# A nanobody interface with ErpA

The target was the iron-sulfur cluster insertion protein ErpA from Actinomycetota: MITLTDTAAVKVKQLLEAEGATELALRVAVRPGGCSGFSYEMYFDGDVASDDQTLTFGDVRVVVDPASAQLLEGASLDYKDGLQDAGFAINNPNASRTCGCGNSFS

The starting binder was a nanobody (VHH): QLQLVESGGGLVQPGGSLRLSCAASGFHIEIYTMAWVRQPHGKGLEYIATIEMLMGNEYYSDSVKGRFTISRDNAKNTLYLQMNSLKPEDTAMYYCARLKYYHEGEIDYKGQGTQVTVSS

Computed backbone of the complex, before any changes:
């Protein structure tokens, strides 16, 4: 299953609170496309399917569709707040190659 | 309440550069996929650049790829479009747009636009 670091969970909670949307879940998905054949997508979603993988990290609910869950097995979502590379990043052991931005893989 | 205010347009010679800005208020741009779309006079809307929510993946139409760069400053809640090597074909009204969830690209909200005119 995918995991969220403490910094990622805190950041997502802050964004949900700022939008008044704390009832929504964070959806993490893998889609065809990007520079390396698959790309990561994240968005807030209120619609959870019966076959979604549902996880909780702190107060943040995370949902992953069954196909994406296979591609994200053992992956970690982090939030980096440095001067460079600020933002969310995924470390995915299933990826044999990532693009320079880190947002797609093959 | 929701506002998208574009600025930075103007008249520029072919080969020139412009940087468009879009100040957003009433929502946080980081949690929405944002786009620049343009409309040449008398023609339909063309999606030219998109930056995905949260992860920030960037996508470009073939007509601008390599010349234009979308970016955002989440702290300032502002979207940018750097436009280099401008051509007369780039003449259009440029709009900042908020897209609905998912990758479908449907516009949820669009600003009033800023005119870009590329002419010698």

The site spanned a target helix bearing K11, L15 and E19, a largely hydrophobic strand surface including M42, F44, F88 and I90, and the loop residue N103. Binder I31 lay against the helix, L54 and M55 covered the strands, and N57 hydrogen-bonded to the target's N103 and Y40 backbone.

Every verdict on binding came from a prediction of the interface, so structures and outcomes alike were computed, not measured. Numbering runs sequentially along each chain, without an antibody scheme. All changes were in the binder, and each mutant was compared with the template, the best design up to that point.

## The strand surface and its charged rim

The first mutant combined I to D at position 31, M to L at position 55 and E to R at position 104. Computed binding went up, and it became the template. In a shifted pose, D31 kept target L15 but left E19 and F44, while L55 added target Y40, E41 and F88 to methionine's contacts. Where glutamate had lacked a steady partner, R104 formed a salt bridge with target E41 and lay against Y43. Wider hydrophobic coverage and complementary charge may both have helped.

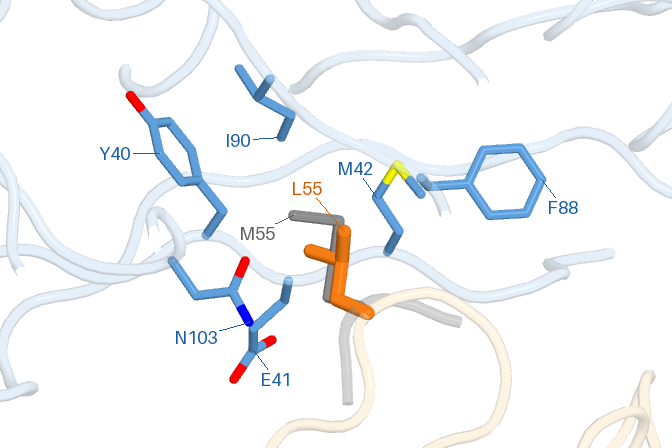
M to L at position 55 beside target M42, F88 and I90, with the old side chain gray, the new one orange and target residues blue. Only one of the repeated predictions is pictured each time, with dashes for its possible hydrogen bonds; the text goes by what most predictions agree on, which may be fewer bonds.

With Y to R at position 59, R to K at position 98 and Y to W at position 102, predicted affinity fell. R59 and K98 turned glancing contacts into salt bridges with target E41 and E19, respectively. However, binder R104 lost both its partners, and W102 only grazed target L24, where tyrosine had packed. The new ion pairs apparently did not repay those losses.

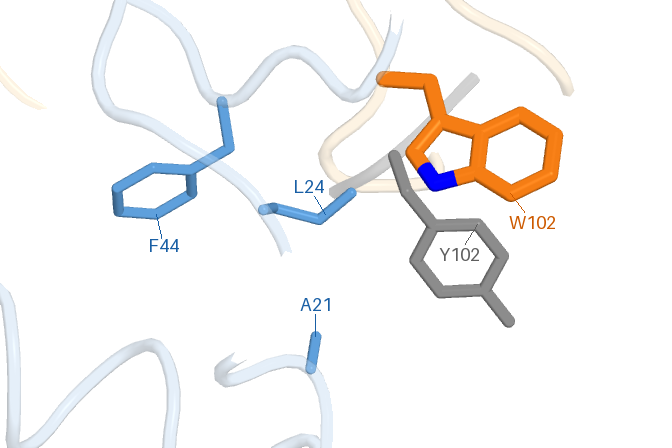
Y to W at position 102, near target A21, L24 and F44.

Changing D to Y at position 31 and Y to F at position 102 was expected to reduce affinity greatly. The old residues had rested on target L15 and L24, respectively. The mutant could not be placed reliably, leaving no new contacts to explain the loss.

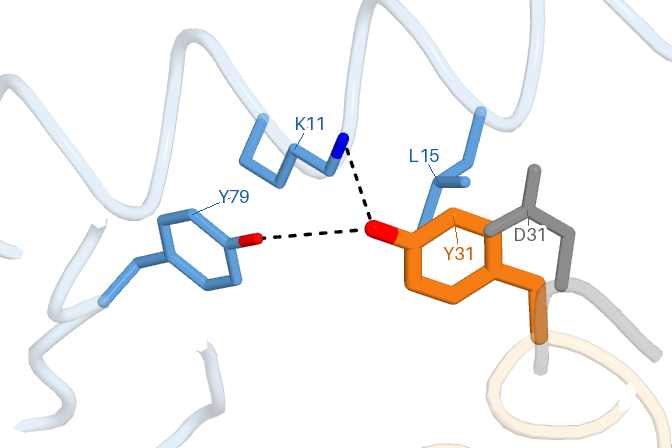
D to Y at position 31, near target K11, L15 and Y79.

Next came L to Y at position 55, Y to V at position 102 and R to F at position 104. Computed binding dropped steeply, and the pose was uncertain. Phenylalanine could not replace arginine's salt bridge to target E41, and tyrosine may have been too bulky for leucine's place on the strands.

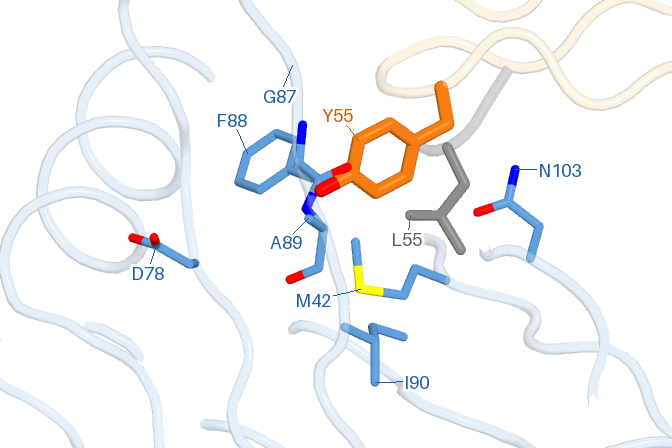
L to Y at position 55, laid onto the template's pose, with target M42, F88 and I90.

## Around target L24 and F44

Predicted affinity fell after Y to D at position 101 and Y to L at position 102. Y101 had covered target L15, E19 and F44, whereas aspartate merely brushed the like-charged E19. Position 102 traded target L24 for F44, and binder Y32 lost its hydrogen bond to E19. Uncovering the helix was a plausible cost.

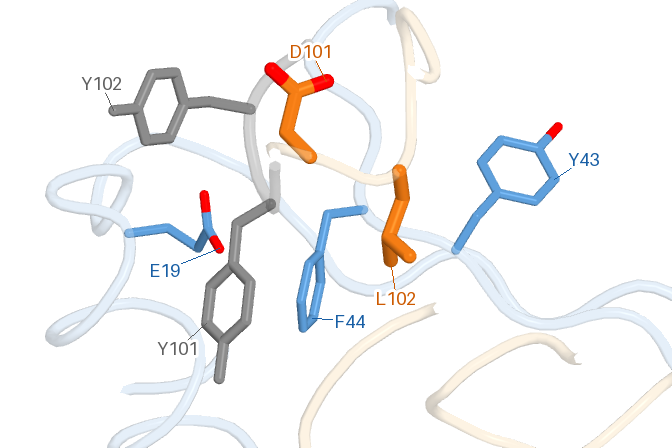
Y to D at position 101 and Y to L at position 102 near target E19 and F44, with the old binder laid onto the new pose.

Pairing E to M at position 52 with Y to F at position 102 sent computed binding far down. E52 had held no stable contact, Y102 had met target L24, and no dependable pose emerged. Both mutants carrying F102 had behaved this way, suggesting a role for the tyrosine hydroxyl, although neither isolated it.

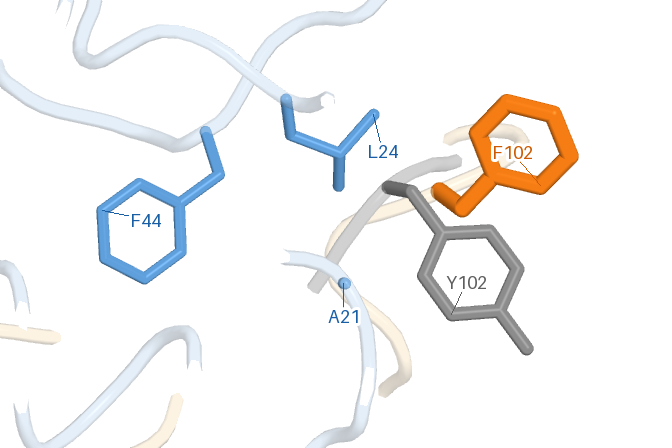
Y to F at position 102, beside target A21, L24 and F44.

Together, M to L at position 53 and E to I at position 58 were expected to enhance affinity, and both entered the template. Leucine lay on target F44 as methionine had, position 58 still had no steady partner, and binder R104 lost its salt bridge. The contacts did not explain this gain.

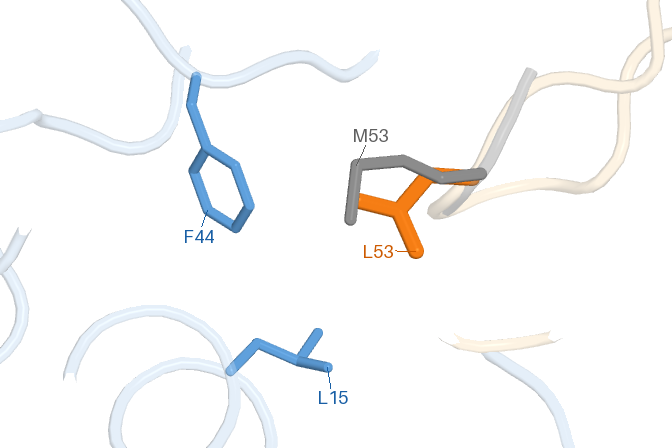
M to L at position 53, beside target L15 and F44.

For Y to F at position 101 with Y to K at position 102, predicted affinity fell sharply. F101 kept target E19 and F44 but exchanged L15 for A21 and L24. K102 made no lasting contact, and binder Y32 lost its hydrogen bond to target E19. A flexible, charged chain seemed a poor substitute for a ring against target L24.

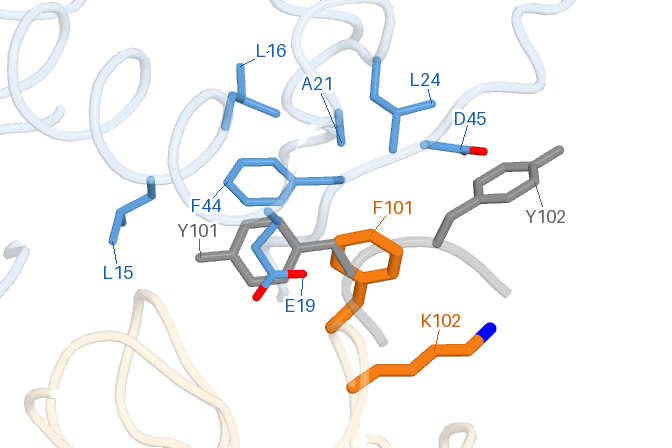
Y to F at position 101 and Y to K at position 102, with target L15, E19, L24 and F44.

## From the strand edge to the helix

A mutant with N to S at position 57 and R to N at position 98 had much lower computed binding. The shorter serine lost asparagine's hydrogen bonds to target N103 and the Y40 backbone, while N98 gave up a marginal contact with target E19. The missing hydrogen bonds may have mattered, but the two changes were not separated.

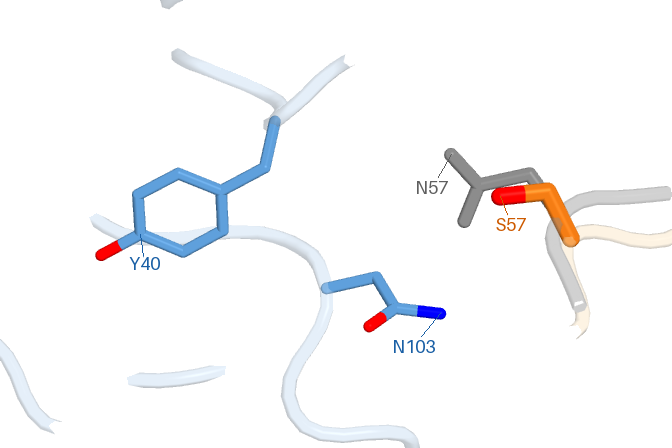
N to S at position 57, beside target Y40 and N103.

Changing L to F at position 54 and Y to D at position 102 left predicted affinity about level. F54 retained target M42, Y43, F44 and F88 and also reached L26, whereas D102 left target L24 and only skimmed F44. A packing gain at one position may have offset a loss at the other. The template was kept.

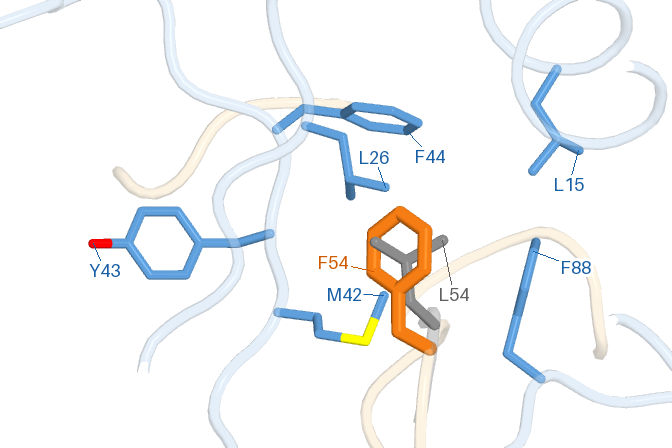
L to F at position 54, among target L26, M42, F44 and F88.

When L to F at position 54 came instead with Y to I at position 101, computed binding went down. F54 again reached target L26, and I101 kept tyrosine's partners, so the contacts offered no clear cause. Perhaps a branched side chain covered that surface less well than a flat ring.

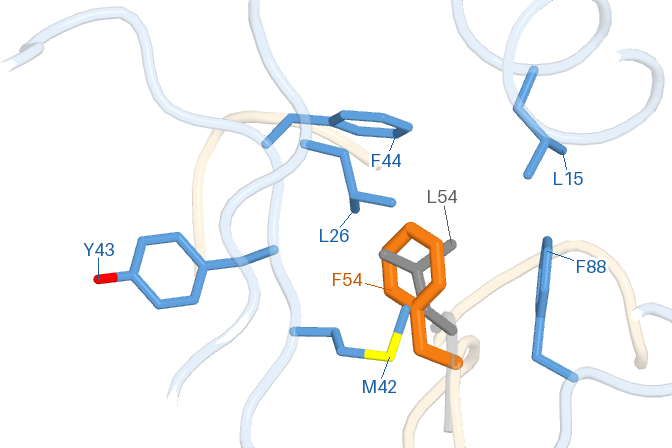
L to F at position 54, with target L15, L26, Y43 and F88.

The combination of D to N at position 31, Y to W at position 101 and Y to R at position 102 was expected to reduce affinity severely. Neutral N31 lost the salt bridge that aspartate made with target K11 in this template. W101 added target L16, and R102 exchanged packing on L24 for a salt bridge with E23. The new contacts apparently could not replace the old.

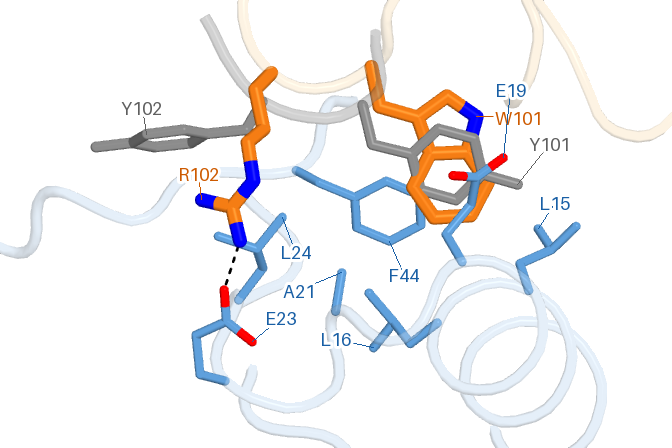
Y to W at position 101 and Y to R at position 102, near target L16, E19, E23 and L24.

Y to F at position 101 and R to V at position 104 brought a large fall in predicted affinity. The ring left target L15 for L16 and A21, and the short valine lost arginine's contact with target Y43. Either loss could have contributed.

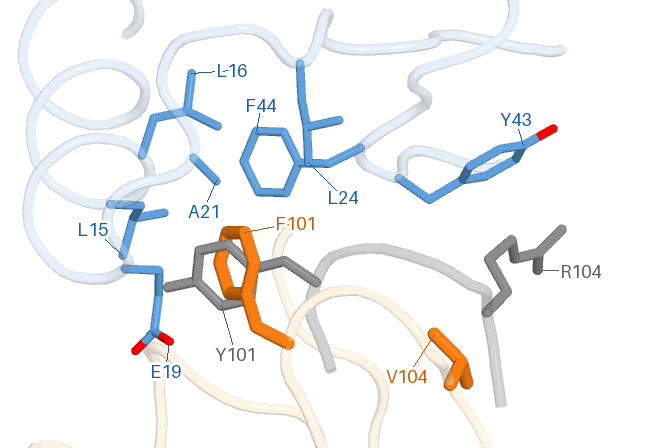
Y to F at position 101 and R to V at position 104, with target L15, E19, Y43 and F44.

After L to V at position 54 and Y to K at position 101, computed binding went down sharply, and no trustworthy pose was found. Both original residues had touched target F44 and its neighbors, so shrinking one and charging the other may have undermined the hydrophobic center.

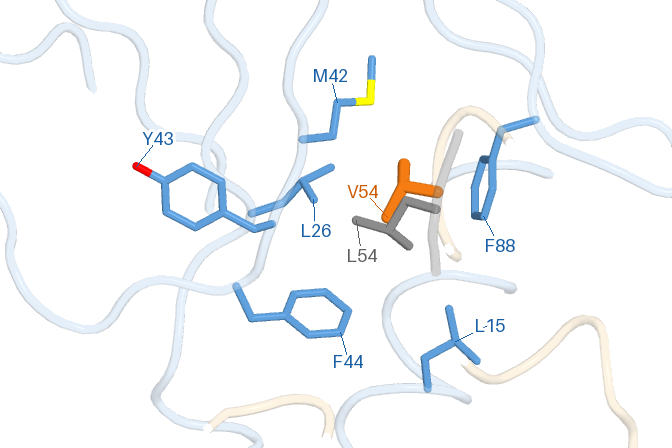
L to V at position 54, among target M42, F44 and F88.

With L to F at position 54 and K to S at position 100, predicted affinity rose, making this mutant the template. F54 extended leucine's reach to target L26, while position 100 had no steady contact before or after. Binder L55 gained target A89, and binder R98 paired with target E19. The larger ring probably filled the hydrophobic patch better, this time with Y101 and Y102 intact, though serine may have helped indirectly.

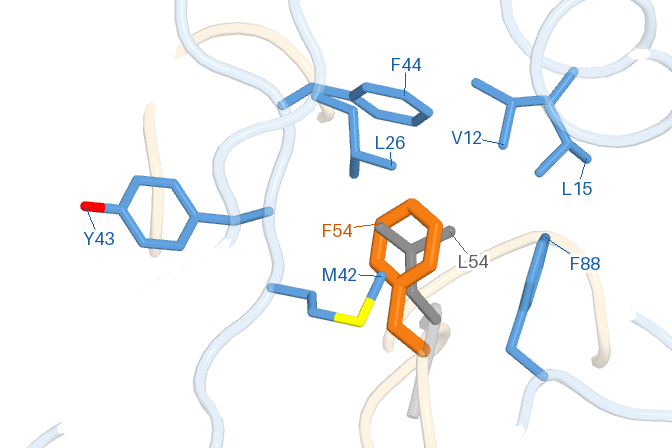
L to F at position 54, surrounded by target V12, L26, M42, F44 and F88.

## The target's N103 loop and helix face

Changing L to D at position 55, G to Q at position 56 and R to Y at position 104 was expected to reduce affinity greatly. The pose moved, and neither D55 nor Q56 held on to the target. Y104 hydrogen-bonded to target E41, where the template's arginine had regained its salt bridge. Burying a carboxylate is costly, which probably made aspartate unsuitable against target M42, F88 and I90.

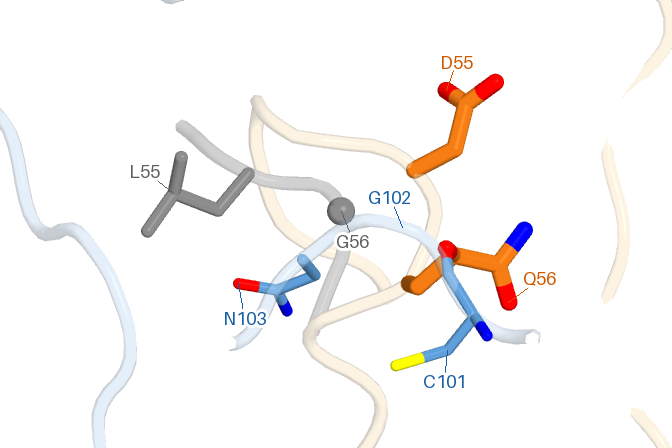
L to D at position 55 and G to Q at position 56 near target C101, G102 and N103, with the old binder laid onto the new pose.

Computed binding held roughly steady with N to F at position 57 and Y to F at position 101, and neither change was kept. F57 lost asparagine's hydrogen bonds but still lay against target N103, which serine had scarcely reached, so packing there may have compensated. F101 preserved all of tyrosine's packing partners, including target L15, unlike in the earlier F101 mutants.

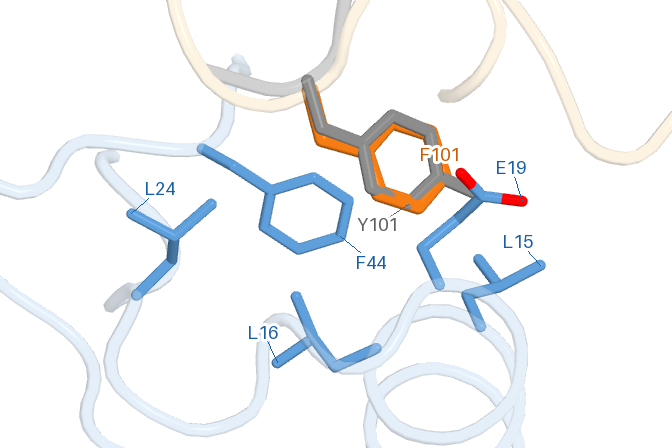
Y to F at position 101, against target L15, E19 and F44.

D to E at position 31 plus Y to K at position 101 lowered predicted affinity steeply. E31 kept the negative charge yet lost the salt bridge to target K11, suggesting that length mattered. K101 gained a salt bridge to target E19 and a backbone hydrogen bond with F44, but left L15. Binder R98 lost its own bridge to E19, so one ion pair had merely replaced another there.

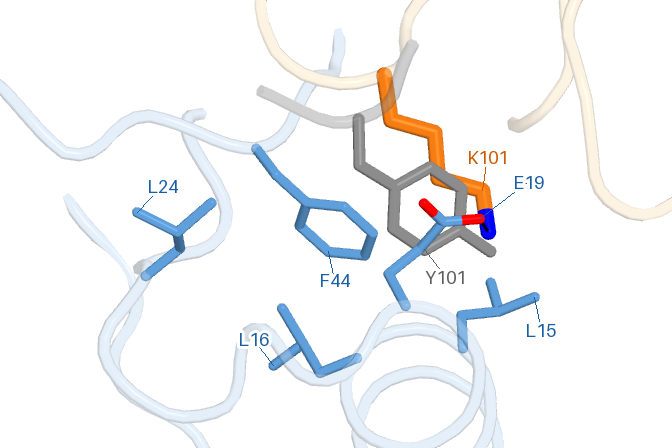
Y to K at position 101, near target L15, E19 and F44.

## The interface as a whole

The best design overall carried D31, L53, F54, L55, I58, S100 and R104, and its computed binding was far above that of the start: QLQLVESGGGLVQPGGSLRLSCAASGFHIEDYTMAWVRQPHGKGLEYIATIELFLGNIYYSDSVKGRFTISRDNAKNTLYLQMNSLKPEDTAMYYCARLSYYHRGEIDYKGQGTQVTVSS

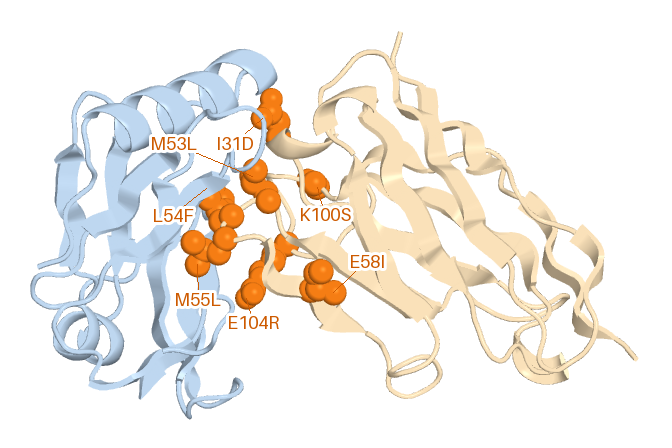
The final complex, with the target pale blue, the binder pale orange and side chains that differ from the start as orange spheres.

The predictions favored a hydrophobic center on the binder: phenylalanine at 54 reaching target L26, leucine at 55 over target M42, F88 and I90, and leucine at 53 beside target L15. They also favored a tyrosine-sized ring at 101 spanning target L15, E19 and F44. Tyrosine was preferred at 102, where it finally lay along target A21, E23 and L24 and hydrogen-bonded to E23 and the G20 backbone.

Around that center, the favored binder matched the target's charges, with D31 facing K11, R98 facing E19 and R104 facing E41. Binder Y32 added a hydrogen bond to target E19, and position 57 seemed to need enough reach to meet target N103.

The predictions argued against charged residues at 55 or 101, smaller side chains at 54 or 57, and giving up established packing for a new salt bridge. Because every mutant combined changes, each of these preferences remained an inference.